# Mutating an antibody Fv against a Xanthocytophaga acyl carrier protein

The starting design was an antibody Fv that sat across two neighbouring patches on an acyl carrier protein from Xanthocytophaga, one largely hydrophobic and one positively charged. All structures and binding outcomes here were computed rather than measured.

Target: MNIINEKLRHILIDFEIDDRLIPDEALFSDDLGIPYRKIIKLSKRIEKGFSVKAPVSPQHNWNSIADIRNYLYTHIHYSESDC

Starting design: VH: QVQLTESGPGLVAPSQSLSITCTVSGFSLTIYAVHWVRQPPGKGLEWLVVIIGPDNAFYNSALKSRLSISKDNSKSQVFLKMNSLQTDDTAMYYCARLYGEVYWGQGTTLTVSS VL: DIELTQSPATLSVTPGDSVSLSCRASQSVEDDLHWYQQKSHESPRLLIKYATELESGIPSRFSGSGSGTDFTLSINSVETEDFGMYFCQQGETHPRTFGGGTKLEIK

The predicted pose of the binder on its target:
Amino acid sequence: MNIINEKLRHILIDFEIDDRLIPDEALFSDDLGIPYRKIIKLSKRIEKGFSVKAPVSPQHNWNSIADIRNYLYTHIHYSESDC
Amino acid sequence: QVQLTESGPGLVAPSQSLSITCTVSGFSLTIYAVHWVRQPPGKGLEWLVVIIGPDNAFYNSALKSRLSISKDNSKSQVFLKMNSLQTDDTAMYYCARLYGEVYWGQGTTLTVSS
Amino acid sequence: DIELTQSPATLSVTPGDSVSLSCRASQSVEDDLHWYQQKSHESPRLLIKYATELESGIPSRFSGSGSGTDFTLSINSVETEDFGMYFCQQGETHPRTFGGGTKLEIK
């Protein structure tokens, strides 16, 4: 869990997002002004960094830090538990 | 409305340090990072630095050793410091929000002259 | 660092001409390339974001094209208020960088 959050923070900082300062529920587009193109790039960096696949629908992505964090906790944590 | 305002010393002697402040209103520094950009007279724009969080900033590679940046989110202020000023540091200094809707301050002039 | 090279350095035109300004990146910036206009004694004004998206309030005679390393700002039928400096800026990597600018001048 702590390793997931630290790695996610490193990726988010490259996109000028500090998860310590921004509420997890803030929407990338509506609240942070991040265009769809950048949300796609962020998603690809997370897929590569965590060896996961982002959801395809509805239309390409995670819309907030909360969406990303919940997805990672579910898929990485669940995979570790099911071993 | 969104506004950014730079304030600085105007005139500084060579070898001294620059300190300039960007005061923002209409948005939160916890959400939007503020960038610094300078423009020497009659020349192009040069990106300097952005502060993202307390320990996270990205710097112009050529100027990194002379630049530092900090912010006070509760005061809505961003602070730029540049050491070892020379005459070629004479420029208009802008702060800007470059994410979401784009906003620039009016700029503050720095002259480095003895 | 990504170097942005703008050409030409100066364009001299008559109002009503159509022009194209070039910005080339030393490595791919995908679509993270933005165009600014700057008139004398003013702050830069965003015209085009993400290579092709016209900023709200900008006249439709401005358009952008390109991706990767080669980008073009086009002005269809230049008006007298369009004279000034034009800069490209990349947001793909840190540090952010600007091109050296193109001056659009009358005649």

H: and L: mark the binder's heavy and light chains, and unprefixed residues belong to the target. Numbering is sequential along each chain.

H:Ile52, H:Asn56 and H:Phe58 gathered around Ile13, with H:Asn56 also hydrogen bonding to Arg20. H:Ile31 rested on Leu32, and H:Tyr99 on Ile34 and Lys38. Glu16 accepted hydrogen bonds from H:His35 and L:His94 and paired with L:Arg96. The acidic L:Asp31, L:Asp32, L:Glu53 and L:Glu92 formed salt bridges across the basic patch of Arg37, Lys38 and Lys41.

Each design was built on and compared with the reference, meaning the best design so far.

## Design 1: H:Phe58Leu

The predicted effect of H:Phe58Leu was weaker binding. In CDR-H2, the phenylalanine ring had lain against Ile13, which leucine only grazed. H:Asn56 also switched its hydrogen bond from Arg20 to Asp18, and L:His94 lost its bond to Glu16. Leucine kept the hydrophobic character but apparently lacked the reach.

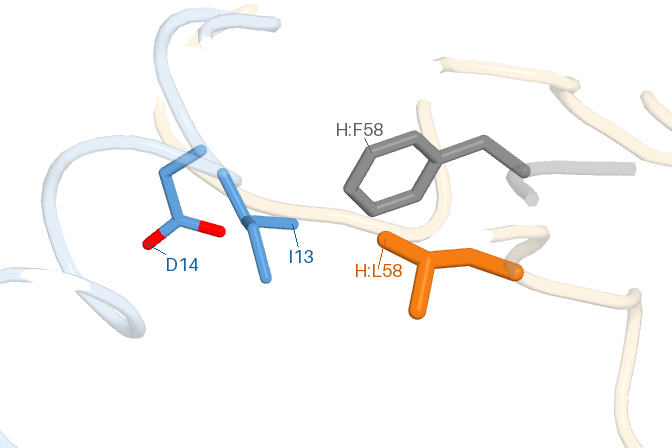
H:Phe58Leu beside Ile13 and Asp14, with the old side chain gray, the new one orange and target residues blue. These views use one predicted model apiece and draw its polar contacts as dashes; the text goes by what most predictions agree on, which may be fewer bonds.

## Design 2: H:Thr30Trp

When H:Thr30Trp was introduced, the modelled complex was weaker. This CDR-H1 threonine had only brushed Leu21 and Ile22, whereas tryptophan settled onto Leu21, as did H:Pro54. However, H:Asp55 ended up near Asp18, and repulsion between the two carboxylates may have outweighed the added packing.

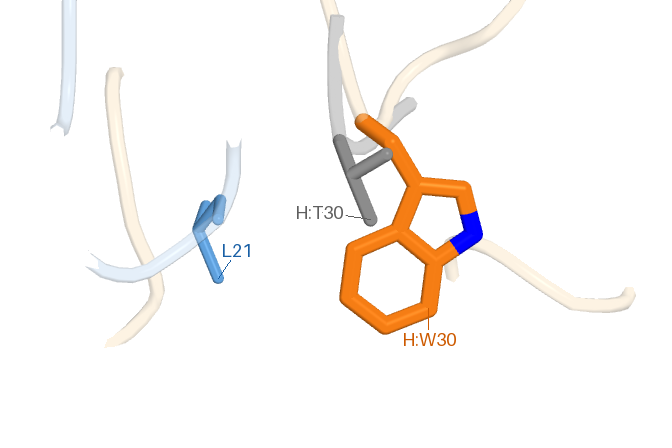
H:Thr30Trp next to the target's Leu21.

## Design 3: H:Asn56Arg, H:Tyr99Asp and L:Arg96Gln

Introducing H:Asn56Arg, H:Tyr99Asp and L:Arg96Gln sharply lowered predicted affinity. No reliable binding pose emerged, leaving only the old contacts to reason from. The mutations put a positive charge where H:Asn56 had met Arg20, removed the CDR-H3 ring from Ile34 and Lys38, and took away Glu16's salt-bridge partner in CDR-L3. Any of these could have contributed.

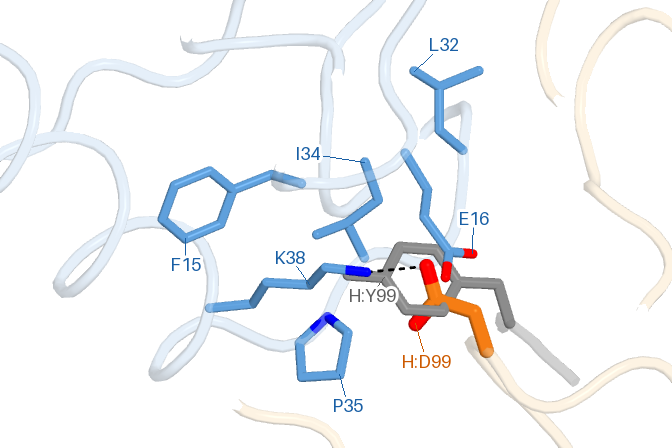
H:Tyr99Asp among target residues including Glu16, Ile34 and Lys38.

## Design 4: H:Ile52Ser, L:Glu30Asp and L:Glu53Ser

The expected effect of H:Ile52Ser, L:Glu30Asp and L:Glu53Ser was much weaker binding, and the Fv could not be placed with confidence. H:Ile52 had pressed against Ile13 and Glu16, a job poorly suited to a small polar serine. L:Glu53 had paired with Arg37, while L:Glu30 had hardly reached Lys41. Lost packing and lost charge pairing were both plausible causes.

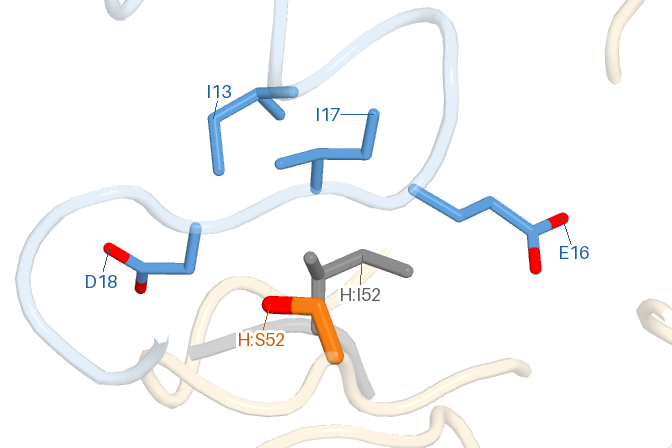
H:Ile52Ser laid onto the reference pose, with Ile13, Glu16, Ile17 and Asp18.

## Design 5: H:Ile52Val, H:Tyr99Asp and L:His94Arg

With H:Ile52Val, H:Tyr99Asp and L:His94Arg, the predicted complex was far weaker and its geometry uncertain. Valine shortened a side chain that had met Ile13 and Glu16, aspartate replaced the ring beside Ile34 and Lys38, and arginine replaced a histidine fitted against Asp14 and Glu16. Both new charges looked complementary on paper, but charge matching may not have made up for the altered shapes.

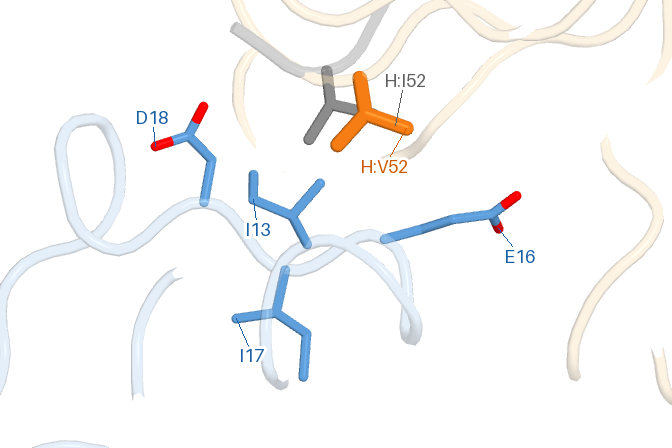
H:Ile52Val near Ile13, Glu16, Ile17 and Asp18.

## Design 6: H:Tyr32Arg, H:Phe58Gly and L:Asp31Asn

Introducing H:Tyr32Arg, H:Phe58Gly and L:Asp31Asn greatly reduced computed affinity and left no trustworthy pose. H:Tyr32 had only skimmed Leu32 and Gly33. Glycine removed the ring covering Ile13, and asparagine neutralised a CDR-L1 residue that had bridged both Arg37 and Lys41. Both patches probably suffered, though the individual costs could not be separated.

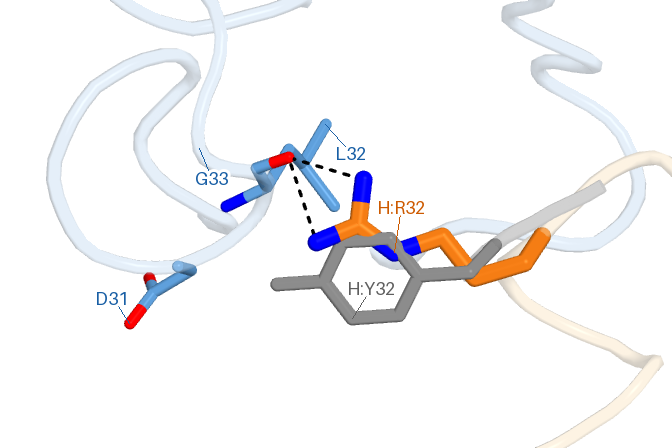
H:Tyr32Arg alongside the target's Asp31, Leu32 and Gly33.

## Design 7: H:Asn56Leu

The predicted effect of H:Asn56Leu was a drop in binding. Leucine kept this CDR-H2 position against Ile13 but could not make asparagine's hydrogen bond to Arg20. The bond from L:His94 to Glu16 also disappeared, while H:Tyr32 gained one to the Gly33 backbone. The position seemed to need a polar group as well as packing.

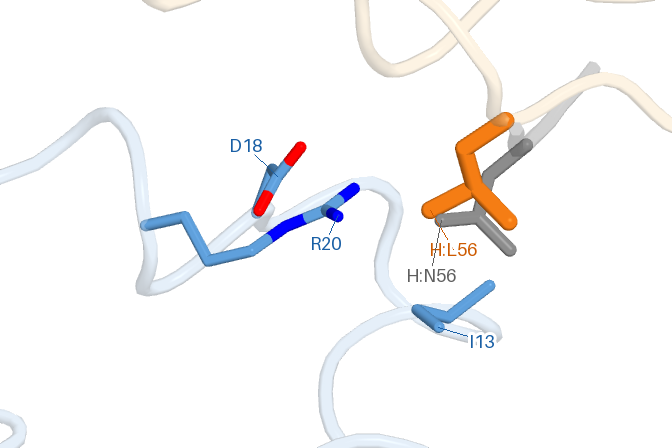
H:Asn56Leu with Ile13, Asp18 and Arg20.

## Design 8: H:Thr30Met, H:Ile52Ala and L:Glu30Trp

When H:Thr30Met, H:Ile52Ala and L:Glu30Trp went in, the modelled complex was much weaker, with no dependable arrangement of the partners. H:Thr30 and L:Glu30 had made only glancing contacts, whereas H:Ile52 had sat on Ile13 and Glu16. Truncating it was the obvious suspect, but the two bulkier replacements could also have interfered.

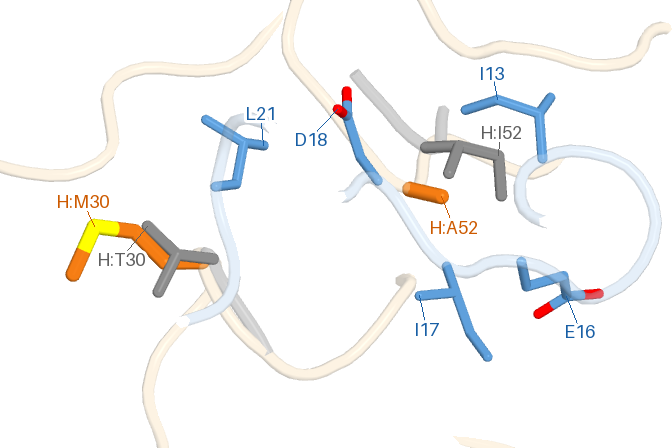
H:Ile52Ala and H:Thr30Met laid onto the reference pose, near Ile13, Glu16 and Leu21.

## Design 9: H:Phe58Val

Introducing H:Phe58Val lowered predicted affinity. Like leucine, valine scarcely reached Ile13, and L:His94 again lost its hydrogen bond to Glu16. New packing by H:Ala33 and H:Pro54 did not compensate. Together, the two substitutions suggested that Ile13 was better served by a broad aromatic ring.

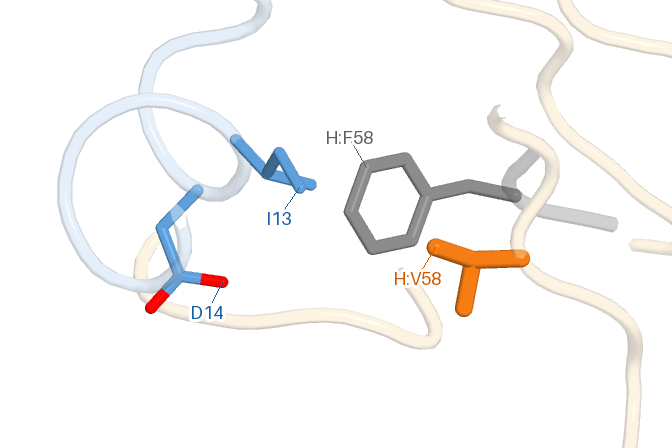
H:Phe58Val beside Ile13 and Asp14.

## Design 10: H:Val50Ala

The expected effect of H:Val50Ala was weaker binding. Neither residue touched the target consistently, so direct contacts did not explain it. The hydrogen bonds from H:Asn56 to Arg20 and L:His94 to Glu16 both vanished, hinting that this CDR-H2 valine supported its neighbours.

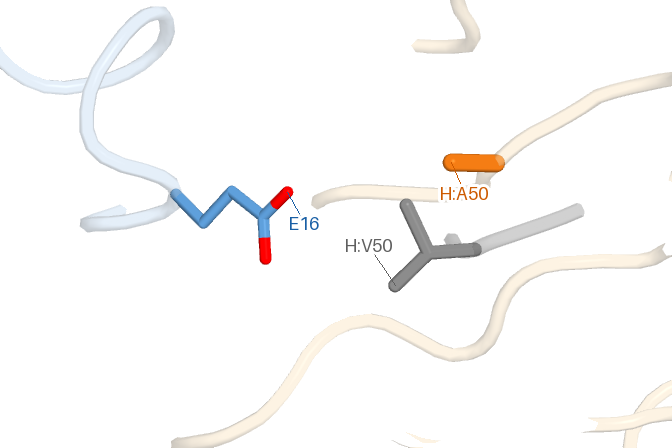
H:Val50Ala and the target's Glu16.

## Design 11: H:Pro54Leu, H:Tyr99Leu and L:Thr52Asp

When H:Pro54Leu, H:Tyr99Leu and L:Thr52Asp were introduced, the predicted complex was tighter. Where proline had only brushed Asp18 and Arg20, H:Leu54 made a backbone hydrogen bond to Asp18 and lay against Arg20 and Leu21. H:Leu99 kept the Lys38 contact but gave up Ile34. In CDR-L2, L:Asp52 turned an idle position into a salt bridge with Arg37.

H:Asn56 lost its bond to Arg20, but the new interactions plausibly outweighed that. No single mutation could be credited, and all three were carried into the new reference.

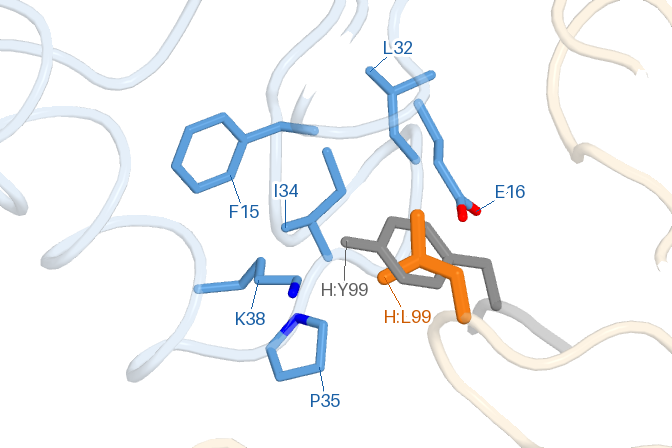
H:Tyr99Leu among target residues including Glu16, Ile34 and Lys38.

## Design 12: H:Asn56Ser

Introducing H:Asn56Ser raised computed affinity. In the reference, asparagine had been hydrogen bonding to Asp18. Serine bonded to Arg20 instead while staying against Ile13. Its short hydroxyl side chain probably fitted this spot better, while offering the polarity that leucine had lacked. The mutation was kept.

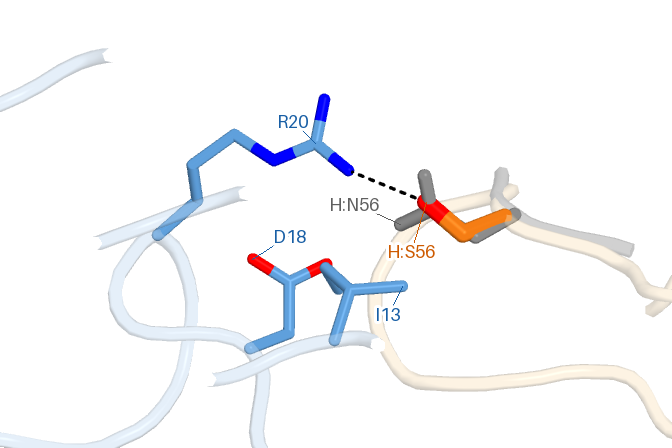
H:Asn56Ser with Ile13, Asp18 and Arg20.

## Design 13: H:Tyr32His

The predicted effect of H:Tyr32His was stronger binding. The local contacts did not explain this, since tyrosine had hydrogen bonded to the Leu32 backbone and histidine only grazed that residue. L:His94 also lost its bond to Glu16, so that bond was evidently dispensable. H:Ile31 gained packing with Ile22 and H:Leu99 with Glu16, suggesting that the smaller ring let the loops settle differently. This design became the reference.

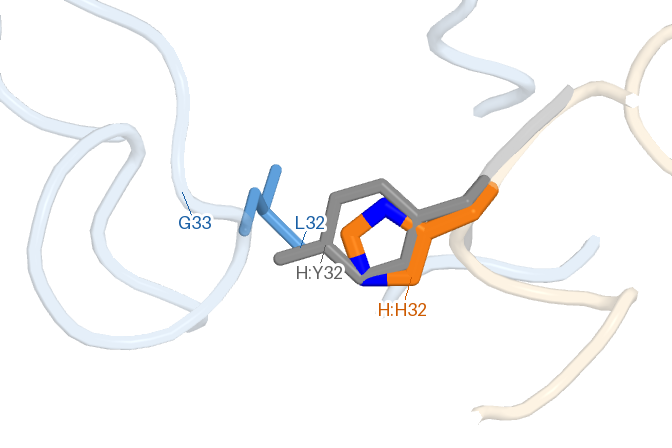
H:Tyr32His next to the target's Leu32 and Gly33.

## Design 14: H:Leu54Ala

With H:Leu54Ala, the modelled complex was about as tight as before. Alanine gave up packing against Arg20 but retained Leu21 and the backbone hydrogen bond to Asp18. Side-chain size seemed to matter little here, and the useful feature may have been the backbone NH that proline lacks. The reference kept leucine.

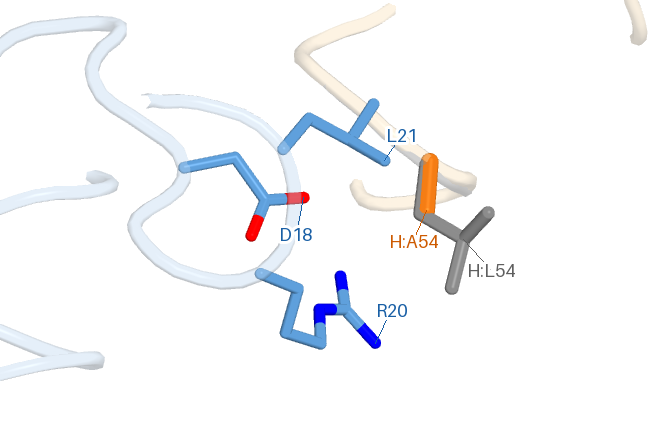
H:Leu54Ala near Asp18, Arg20 and Leu21.

## Design 15: L:Tyr50Phe

Introducing L:Tyr50Phe left predicted affinity essentially unchanged. Either ring at this CDR-L2 position lay against Pro35, Arg37 and Lys38, and the backbone hydrogen bond to Arg37 persisted. The hydroxyl therefore appeared to add little, and the reference kept tyrosine.

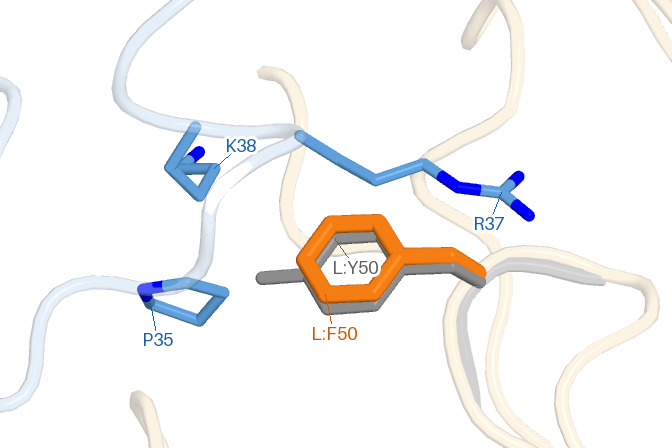
L:Tyr50Phe against Pro35, Arg37 and Lys38.

## The final design and what the target wanted

Design 13 was the best overall, carrying H:Tyr32His, H:Pro54Leu, H:Asn56Ser, H:Tyr99Leu and L:Thr52Asp. It was predicted to bind far better than the start, with a confidently modelled interface.

Final design: VH: QVQLTESGPGLVAPSQSLSITCTVSGFSLTIHAVHWVRQPPGKGLEWLVVIIGLDSAFYNSALKSRLSISKDNSKSQVFLKMNSLQTDDTAMYYCARLLGEVYWGQGTTLTVSS VL: DIELTQSPATLSVTPGDSVSLSCRASQSVEDDLHWYQQKSHESPRLLIKYADELESGIPSRFSGSGSGTDFTLSINSVETEDFGMYFCQQGETHPRTFGGGTKLEIK

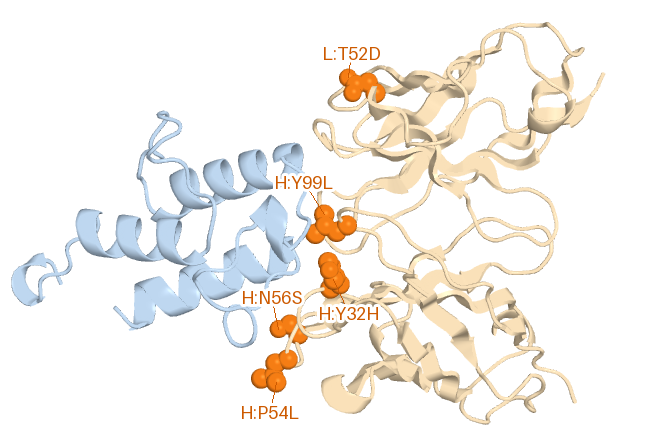
The final complex, with the target pale blue, the binder pale orange and the mutated side chains as orange spheres.

On the heavy chain, the predictions favored covering Ile13 with an aromatic H:Phe58 and a small polar H:Ser56 that also reached Arg20, with H:Val50 retained. H:Ile52 probably mattered too, although it was never changed alone. Leucine or alanine served at H:54, where the backbone bonded to Asp18. Histidine was preferred to tyrosine at H:32, and leucine was accommodated at H:99.

On the light chain, they favored acidic side chains at L:30, L:31, L:32, L:52, L:53 and L:92 facing Arg37, Lys38 and Lys41, with either tyrosine or phenylalanine at L:50. Between the two patches, Glu16 kept H:His35 and L:Arg96 as its polar partners.

The predictions argued against smaller side chains at H:50 or H:58, leucine at H:56 and tryptophan at H:30. The largest predicted losses came from combinations that trimmed hydrophobic packing while also altering charged or polar positions.